Side-chain swaps in a minibinder against a restriction endonuclease

Target, a restriction endonuclease: MYRTADELDWEFLGNPGKTAQYRRWFDDPDIGGELRRFASDQDVRVWIKDVPMKEYARAQEGIGNFVPYVRRRFRGADEVVQFFCGAGWSVVPDTVEGKPNHCLATDGNATRYICWGKAGVLKDLIWAALNEAIDSPTRPGIVITTRDGETIPQHVRERHTQLANHCGVDLDHLHRSMIDNPDLTTMP

Starting binder, a helical design of 67 residues: MAYSKEETEEALEEARRIAADSDSYSEEEKSEARSKLLHIIFTTTNPEDMEEATSLLLDHLFDIIVR

Modelled complex:
Amino acid sequence: MYRTADELDWEFLGNPGKTAQYRRWFDDPDIGGELRRFASDQDVRVWIKDVPMKEYARAQEGIGNFVPYVRRRFRGADEVVQFFCGAGWSVVPDTVEGKPNHCLATDGNATRYICWGKAGVLKDLIWAALNEAIDSPTRPGIVITTRDGETIPQHVRERHTQLANHCGVDLDHLHRSMIDNPDLTTMP
Amino acid sequence: MAYSKEETEEALEEARRIAADSDSYSEEEKSEARSKLLHIIFTTTNPEDMEEATSLLLDHLFDIIVR
């Protein structure tokens, strides 16, 4: 389950994709099949979503016993910071958090708040950036991420930039490959 | 229908015993214990019982989950 969720980049997978994957796990003889030996179909469907996949999200944030077995969100932070801030910038350790995805970045002299997510959460990204800007001497950065098969039309990208400039924050767009997997450690 | 406090404690204790010495129990006994843990998870209003039942069930399914 968790290896598949990491390979699919679960936090960015759309609801239709998640629904299709929940069906695959339910139909899998080693997952849904095993659970259906002692629980109803309905209980197994609910359990898959509410228990292991809820624990997956916790583990991505560094919480619980499954932390070693899932891709941490901070790996996405390294890519975002290298893209947005450039060479010589790095993620400040232990500053990667969710809701929205964000971190602090530094070049050893300055520190900058960077948040990122898909275009559909831009309102949440702007809110988080403005909230940080109240207490920060540097302009926050927003990175709108897209994946394979996603395209944001140029006029929409320009609108995103206009909105960010109006709010006094910087914004750019990053395409993230689904093939670019984290450094997962498989525990024997 | 939710288990009584006593039924819940009995189910959790049974699952702990099976987790500690899994080879001493039949597949039928293990399956029944897992079914009781799922029943607790879906019906309990006690957060501590929910957390323990979840932990015990995830431990049993660990290799399947992390794969």

The target site is mostly helical. It offers aromatic rings (F38, W47, F66, Y69) and smaller nonpolar side chains (A39, V51, P52), alongside the charged E34, R37 and D43. Every statement about binding here comes from a prediction of the interface, so structures and outcomes alike are computed, not measured. Each variant is compared with the parent sequence, the best design so far. The starting binder has no reliable placement on the target.

Variant 1. The swap E27A, in binder helix 2, leaves predicted binding essentially unchanged. It removes a negative charge, but the binder is not reliably placed with either side chain, and the swap is not kept.

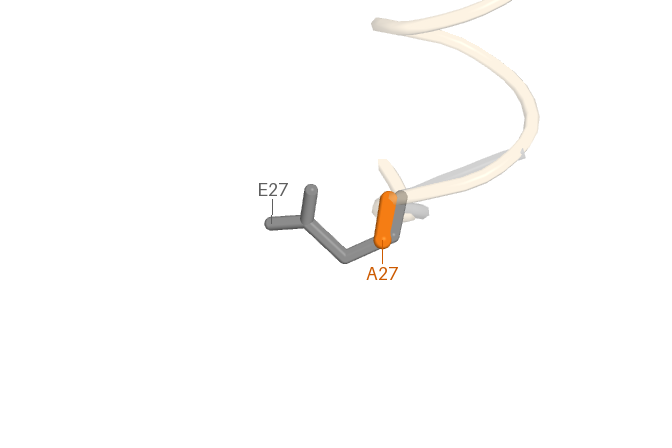
E27A, with the old binder laid onto the new pose; old side chains are gray, new ones orange and target residues blue, though none is close enough to draw here. Here and below, any dashes link polar atoms that lie close in one sampled model; the text follows the consensus of the predictions, so the two can differ.

Variant 2. With L38S in helix 2 and L61F, F62P and V66I in helix 3, predicted affinity decreases. There are no dependable contacts to compare. Proline lacks the backbone NH that a helix uses for hydrogen bonding and may distort helix 3, but its effect is not isolated.

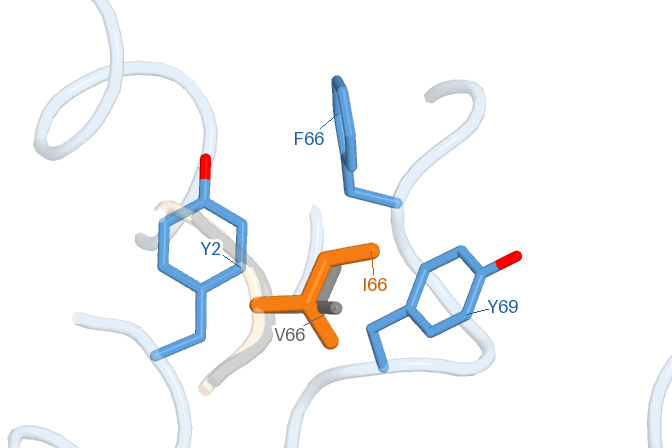
V66I beside target Y2, F66 and Y69.

Variant 3. F42D combined with F62P comes out behind in the prediction. Helices 2 and 3 each give up an aromatic ring, for a charge and a proline respectively. Lost nonpolar surface is a plausible cause, although the binder's position remains uncertain.

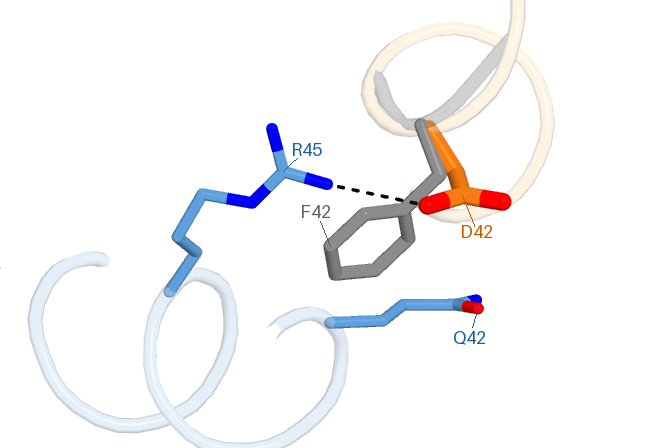
F42D near target Q42 and R45, with the old binder laid onto the new pose.

Variant 4. L58S and V66G, both in helix 3, reduce predicted binding. Serine and glycine offer less surface to bury, and glycine tends to loosen a helix. Without a settled pose, either explanation is tentative.

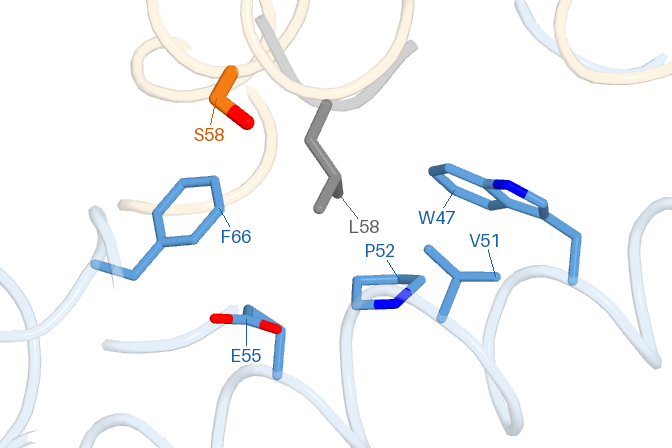
L58S with target W47, V51, P52, E55 and F66.

Variant 5. When E27D, L38E, L57I and L61F are made together, the modelled interface deteriorates. Helix 2 has an acid shortened and a leucine replaced by a charge, while two nonpolar side chains in helix 3 change shape. No trustworthy contacts show which matters.

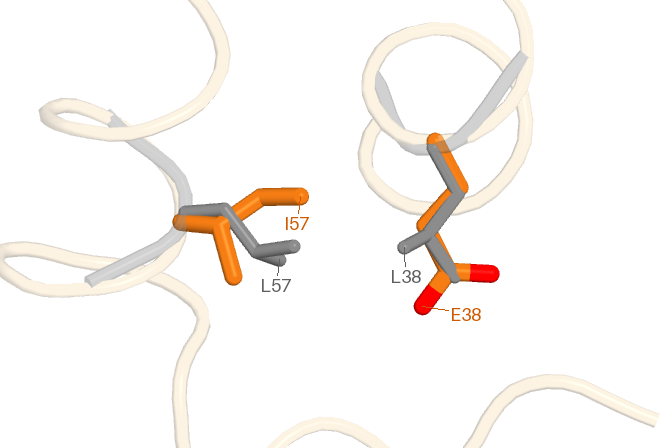
L38E and L57I, with the old binder laid onto the new pose and no target residue near enough to draw.

Variant 6. For R34Q with I65W, predicted affinity decreases. Helix 2 loses a positive charge and the end of helix 3 gains a bulky ring, but the placement is too uncertain to explain the result.

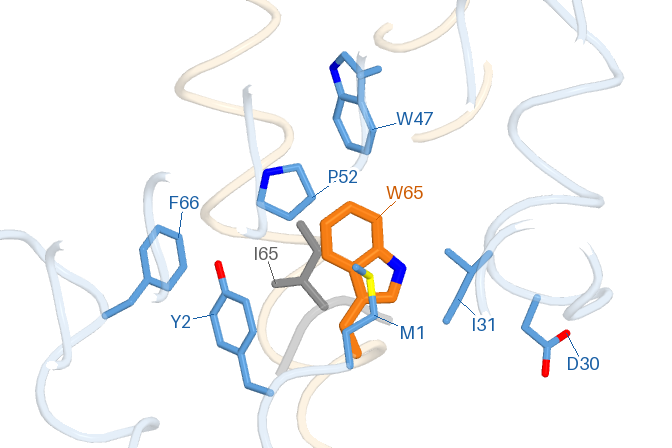
I65W among target residues including M1, Y2, I31, W47 and P52.

Variant 7. L57N makes no appreciable difference to predicted binding and is not retained. A polar amide replaces a leucine in helix 3. Since neither version docks convincingly, this says little about what a formed interface would tolerate there.

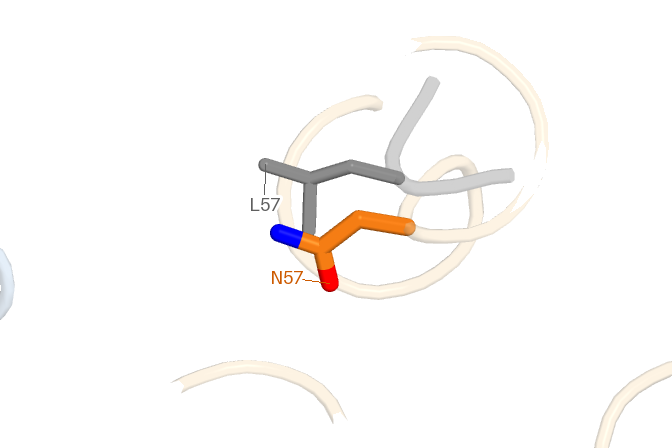
L57N, with the old binder laid onto the new pose and no target residue within drawing range.

Variant 8. With I65S alone, predicted binding is reduced. Exchanging a branched hydrocarbon for a small polar group may remove useful packing surface near the binder's C terminus, though no reliable contacts confirm this.

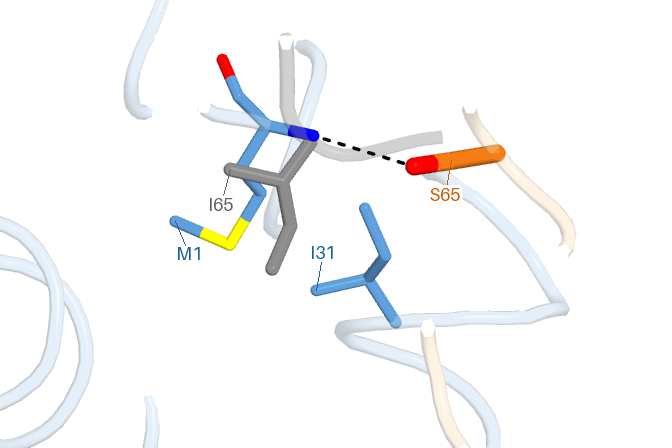
I65S near target M1 and I31, with the old binder laid onto the new pose.

Variant 9. The pair L61I and V66F comes out behind in the prediction. Both helix 3 positions stay nonpolar, which suggests that size or branching matters as well as hydrophobicity. The pose is still unresolved.

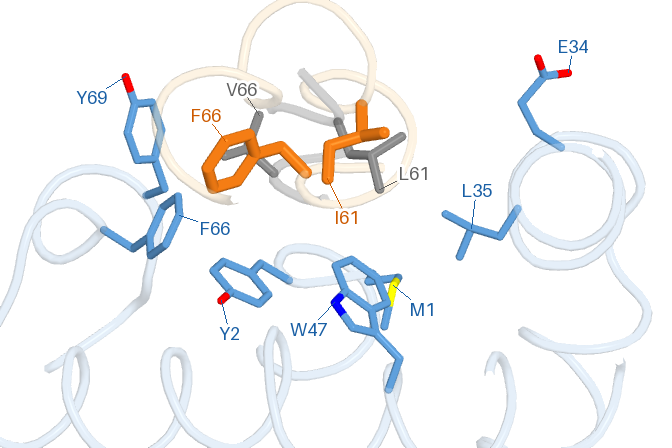
V66F and L61I with target residues including Y2, L35, W47, F66 and Y69.

Variant 10. D21N, in a binder loop, together with F42D, F62P and V66I lowers predicted affinity. The two conservative swaps accompany the same aromatic losses as in variant 3, which may again be responsible. There is no firm pose against which to check this.

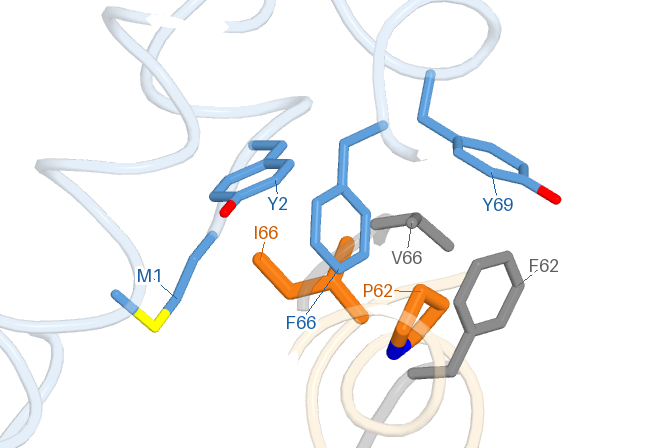
V66I and F62P beside target M1, Y2, F66 and Y69.

Variant 11. With E27Q and I65F, the modelled interface deteriorates, and the binder's placement stays uncertain. Tryptophan, serine and phenylalanine at binder position 65 all appear in variants that fall behind, suggesting that isoleucine suits it, although only serine is tested alone. The starting binder remains the parent sequence.

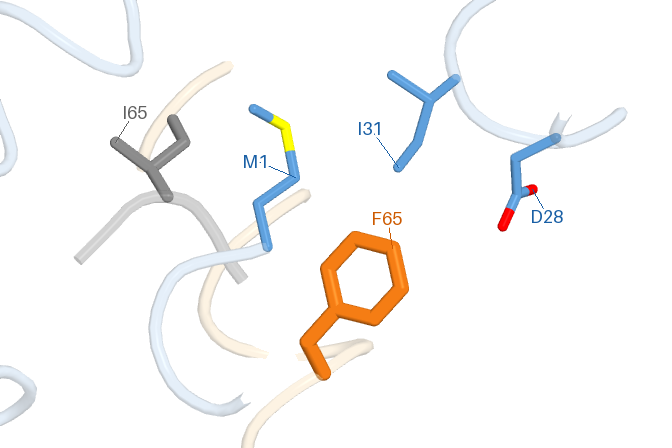
I65F near target M1, D28 and I31, with the old binder laid onto the new pose.

Variant 12. T54N, in helix 3, increases predicted affinity by a large margin. The binder, unplaced with threonine, now takes a defined pose in which N54 hydrogen-bonds to target W47 and rests against target V51. The asparagine amide reaches farther than the threonine hydroxyl, and its directional bond plausibly fixes the helix on a largely nonpolar surface. This variant becomes the parent sequence.

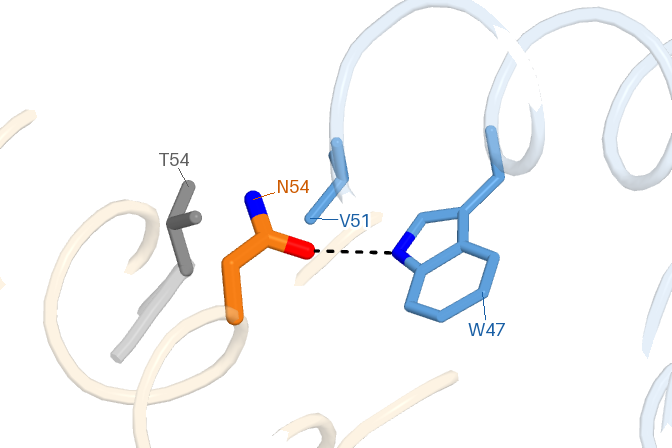
T54N with target W47 and V51.

Variant 13. L58I reduces predicted binding and is discarded. In helix 3, L58 lies against target W47, V51, P52, E55 and F66, whereas I58 keeps only V51 and F66. Isoleucine has the same atoms but branches nearer the backbone, so it probably fills this patch less completely.

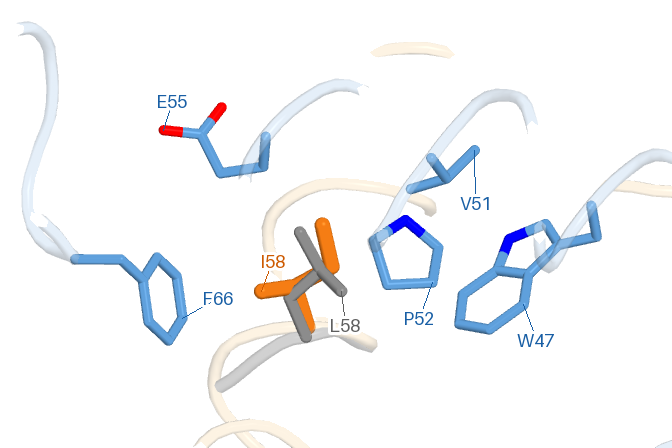
L58I with target W47, V51, P52, E55 and F66.

Variant 14. With F42D, N54F, I64V and V66G, predicted affinity decreases sharply, and the defined pose is lost. In the parent sequence, F42 lies against target A39, D43 and W47, so an aspartate would sacrifice ring packing and could repel D43. Phenylalanine at binder position 54 cannot reproduce the amide's hydrogen bonding. Binder I64 contacts target D30 and I31, binder V66 contacts target F66 and Y69, and their backbones bond to target M1 and R3 respectively; shrinking them may loosen this end. Any of the swaps could contribute, and none is kept.

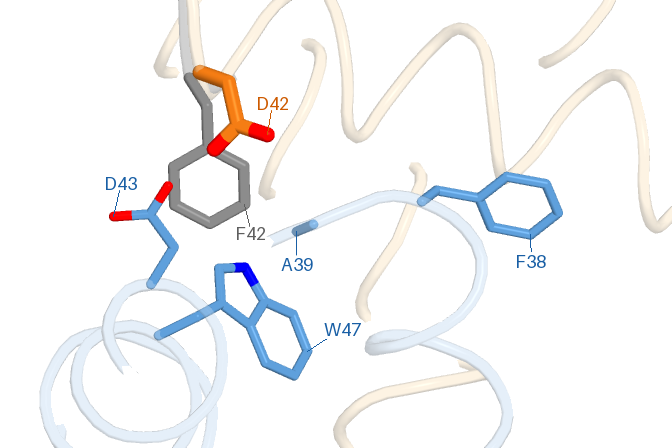
F42D with target F38, A39, D43 and W47, the variant laid onto the earlier design's pose.

Variant 15. S31I and S35A, a turn apart in helix 2, improve predicted binding. Binder S31 only grazes target E34, R37 and F38, whereas I31 settles against the F38 ring. Binder position 35 touches that ring as either serine or alanine. Nonpolar groups probably suit the aromatic surface better than hydroxyls, and alanine also favors a helix. The effects are not separated, and both swaps enter the parent sequence.

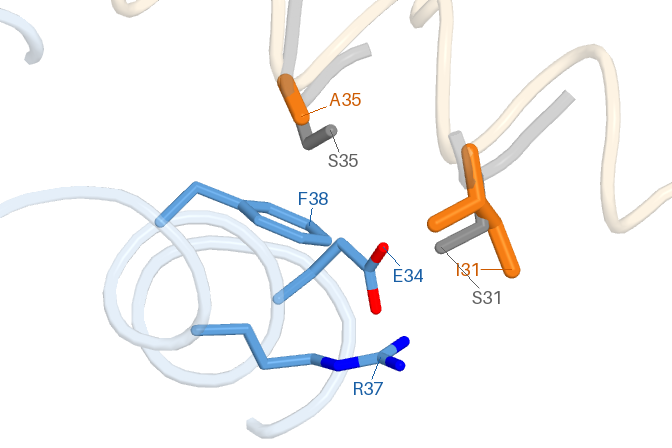
S31I and S35A with target E34, R37 and F38.

Variant 16. A33S in helix 2 with M50K in helix 3 comes out about level in the prediction. Neither position holds a persistent contact with the target before or after, which probably explains the tolerance. The parent sequence stands.

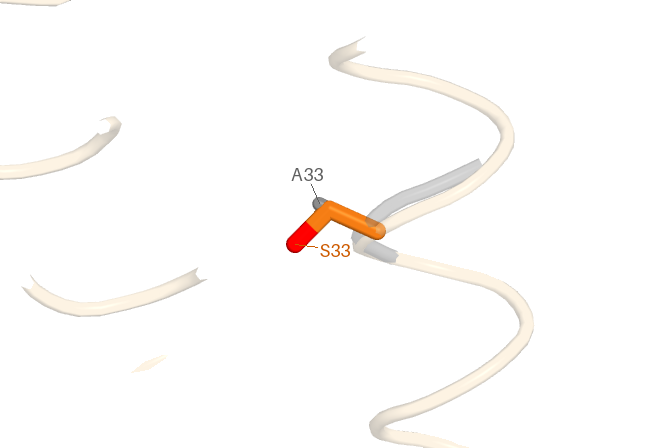
A33S, with no target residue close enough to draw.

Variant 17. With L38M in helix 2 and E51K, D59K and H60Q in helix 3, the modelled interface improves, and all four swaps are kept. Binder L38 touches target L35 and F38; the longer, flexible methionine leaves L35, keeps F38 and reaches A39 and W47. The other three positions make no lasting target contact, though the lysines make the binder less negative.

Elsewhere, binder E27 gains a salt bridge to target R37 while approaching the like charge of target E34, and binder I31 shifts from target F38 to R37. Binder F42 loses contact with target A39, as does binder L58 with target E55. Methionine offers the most direct explanation, but no variant separates it from the other swaps.

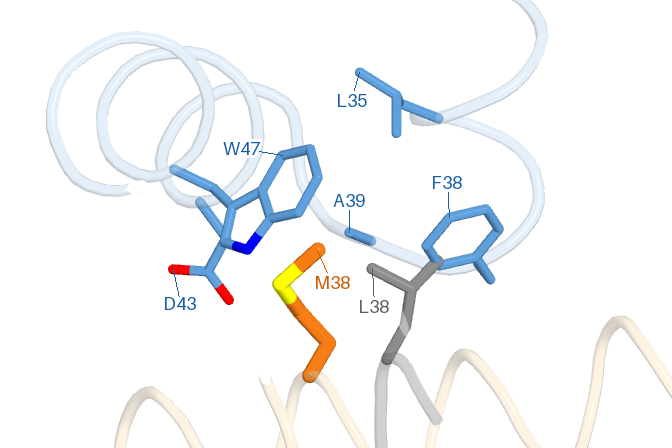
L38M with target L35, F38, A39, D43 and W47.

The best design overall is variant 17, which carries S31I, S35A, L38M, E51K, T54N, D59K and H60Q. It comes out far ahead of the start in the prediction, with a confidently modelled interface.

Final binder: MAYSKEETEEALEEARRIAADSDSYSEEEKIEARAKLMHIIFTTTNPEDMKEANSLLLKQLFDIIVR

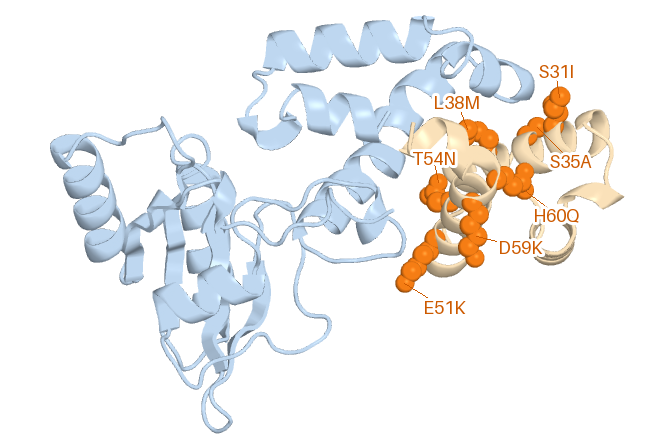
The final complex, with the target pale blue, the binder pale orange and side chains that differ from the start as orange spheres.

The predictions favor a binder that presents the nonpolar faces of two helices to target F38 and W47, with asparagine at position 54 hydrogen-bonding to W47. That asparagine is the only gain traced to a single swap. Binder M38, I41, F42, L57, L58 and L61 surround target W47, and position 58 does better with leucine than isoleucine. Nonpolar I31 and A35 are favored as a pair beside target R37 and F38. At the binder's C-terminal end, F62 and V66 cover target F66 and Y69, I65 meets target Y2 and P52, and the backbone hydrogen-bonds to the target's N terminus.

The predictions disfavor serine at binder position 65. On the weaker evidence of combined swaps, they also disfavor serine or glutamate at 38, aspartate at 42, phenylalanine at 54, proline at 62 and glycine at 66.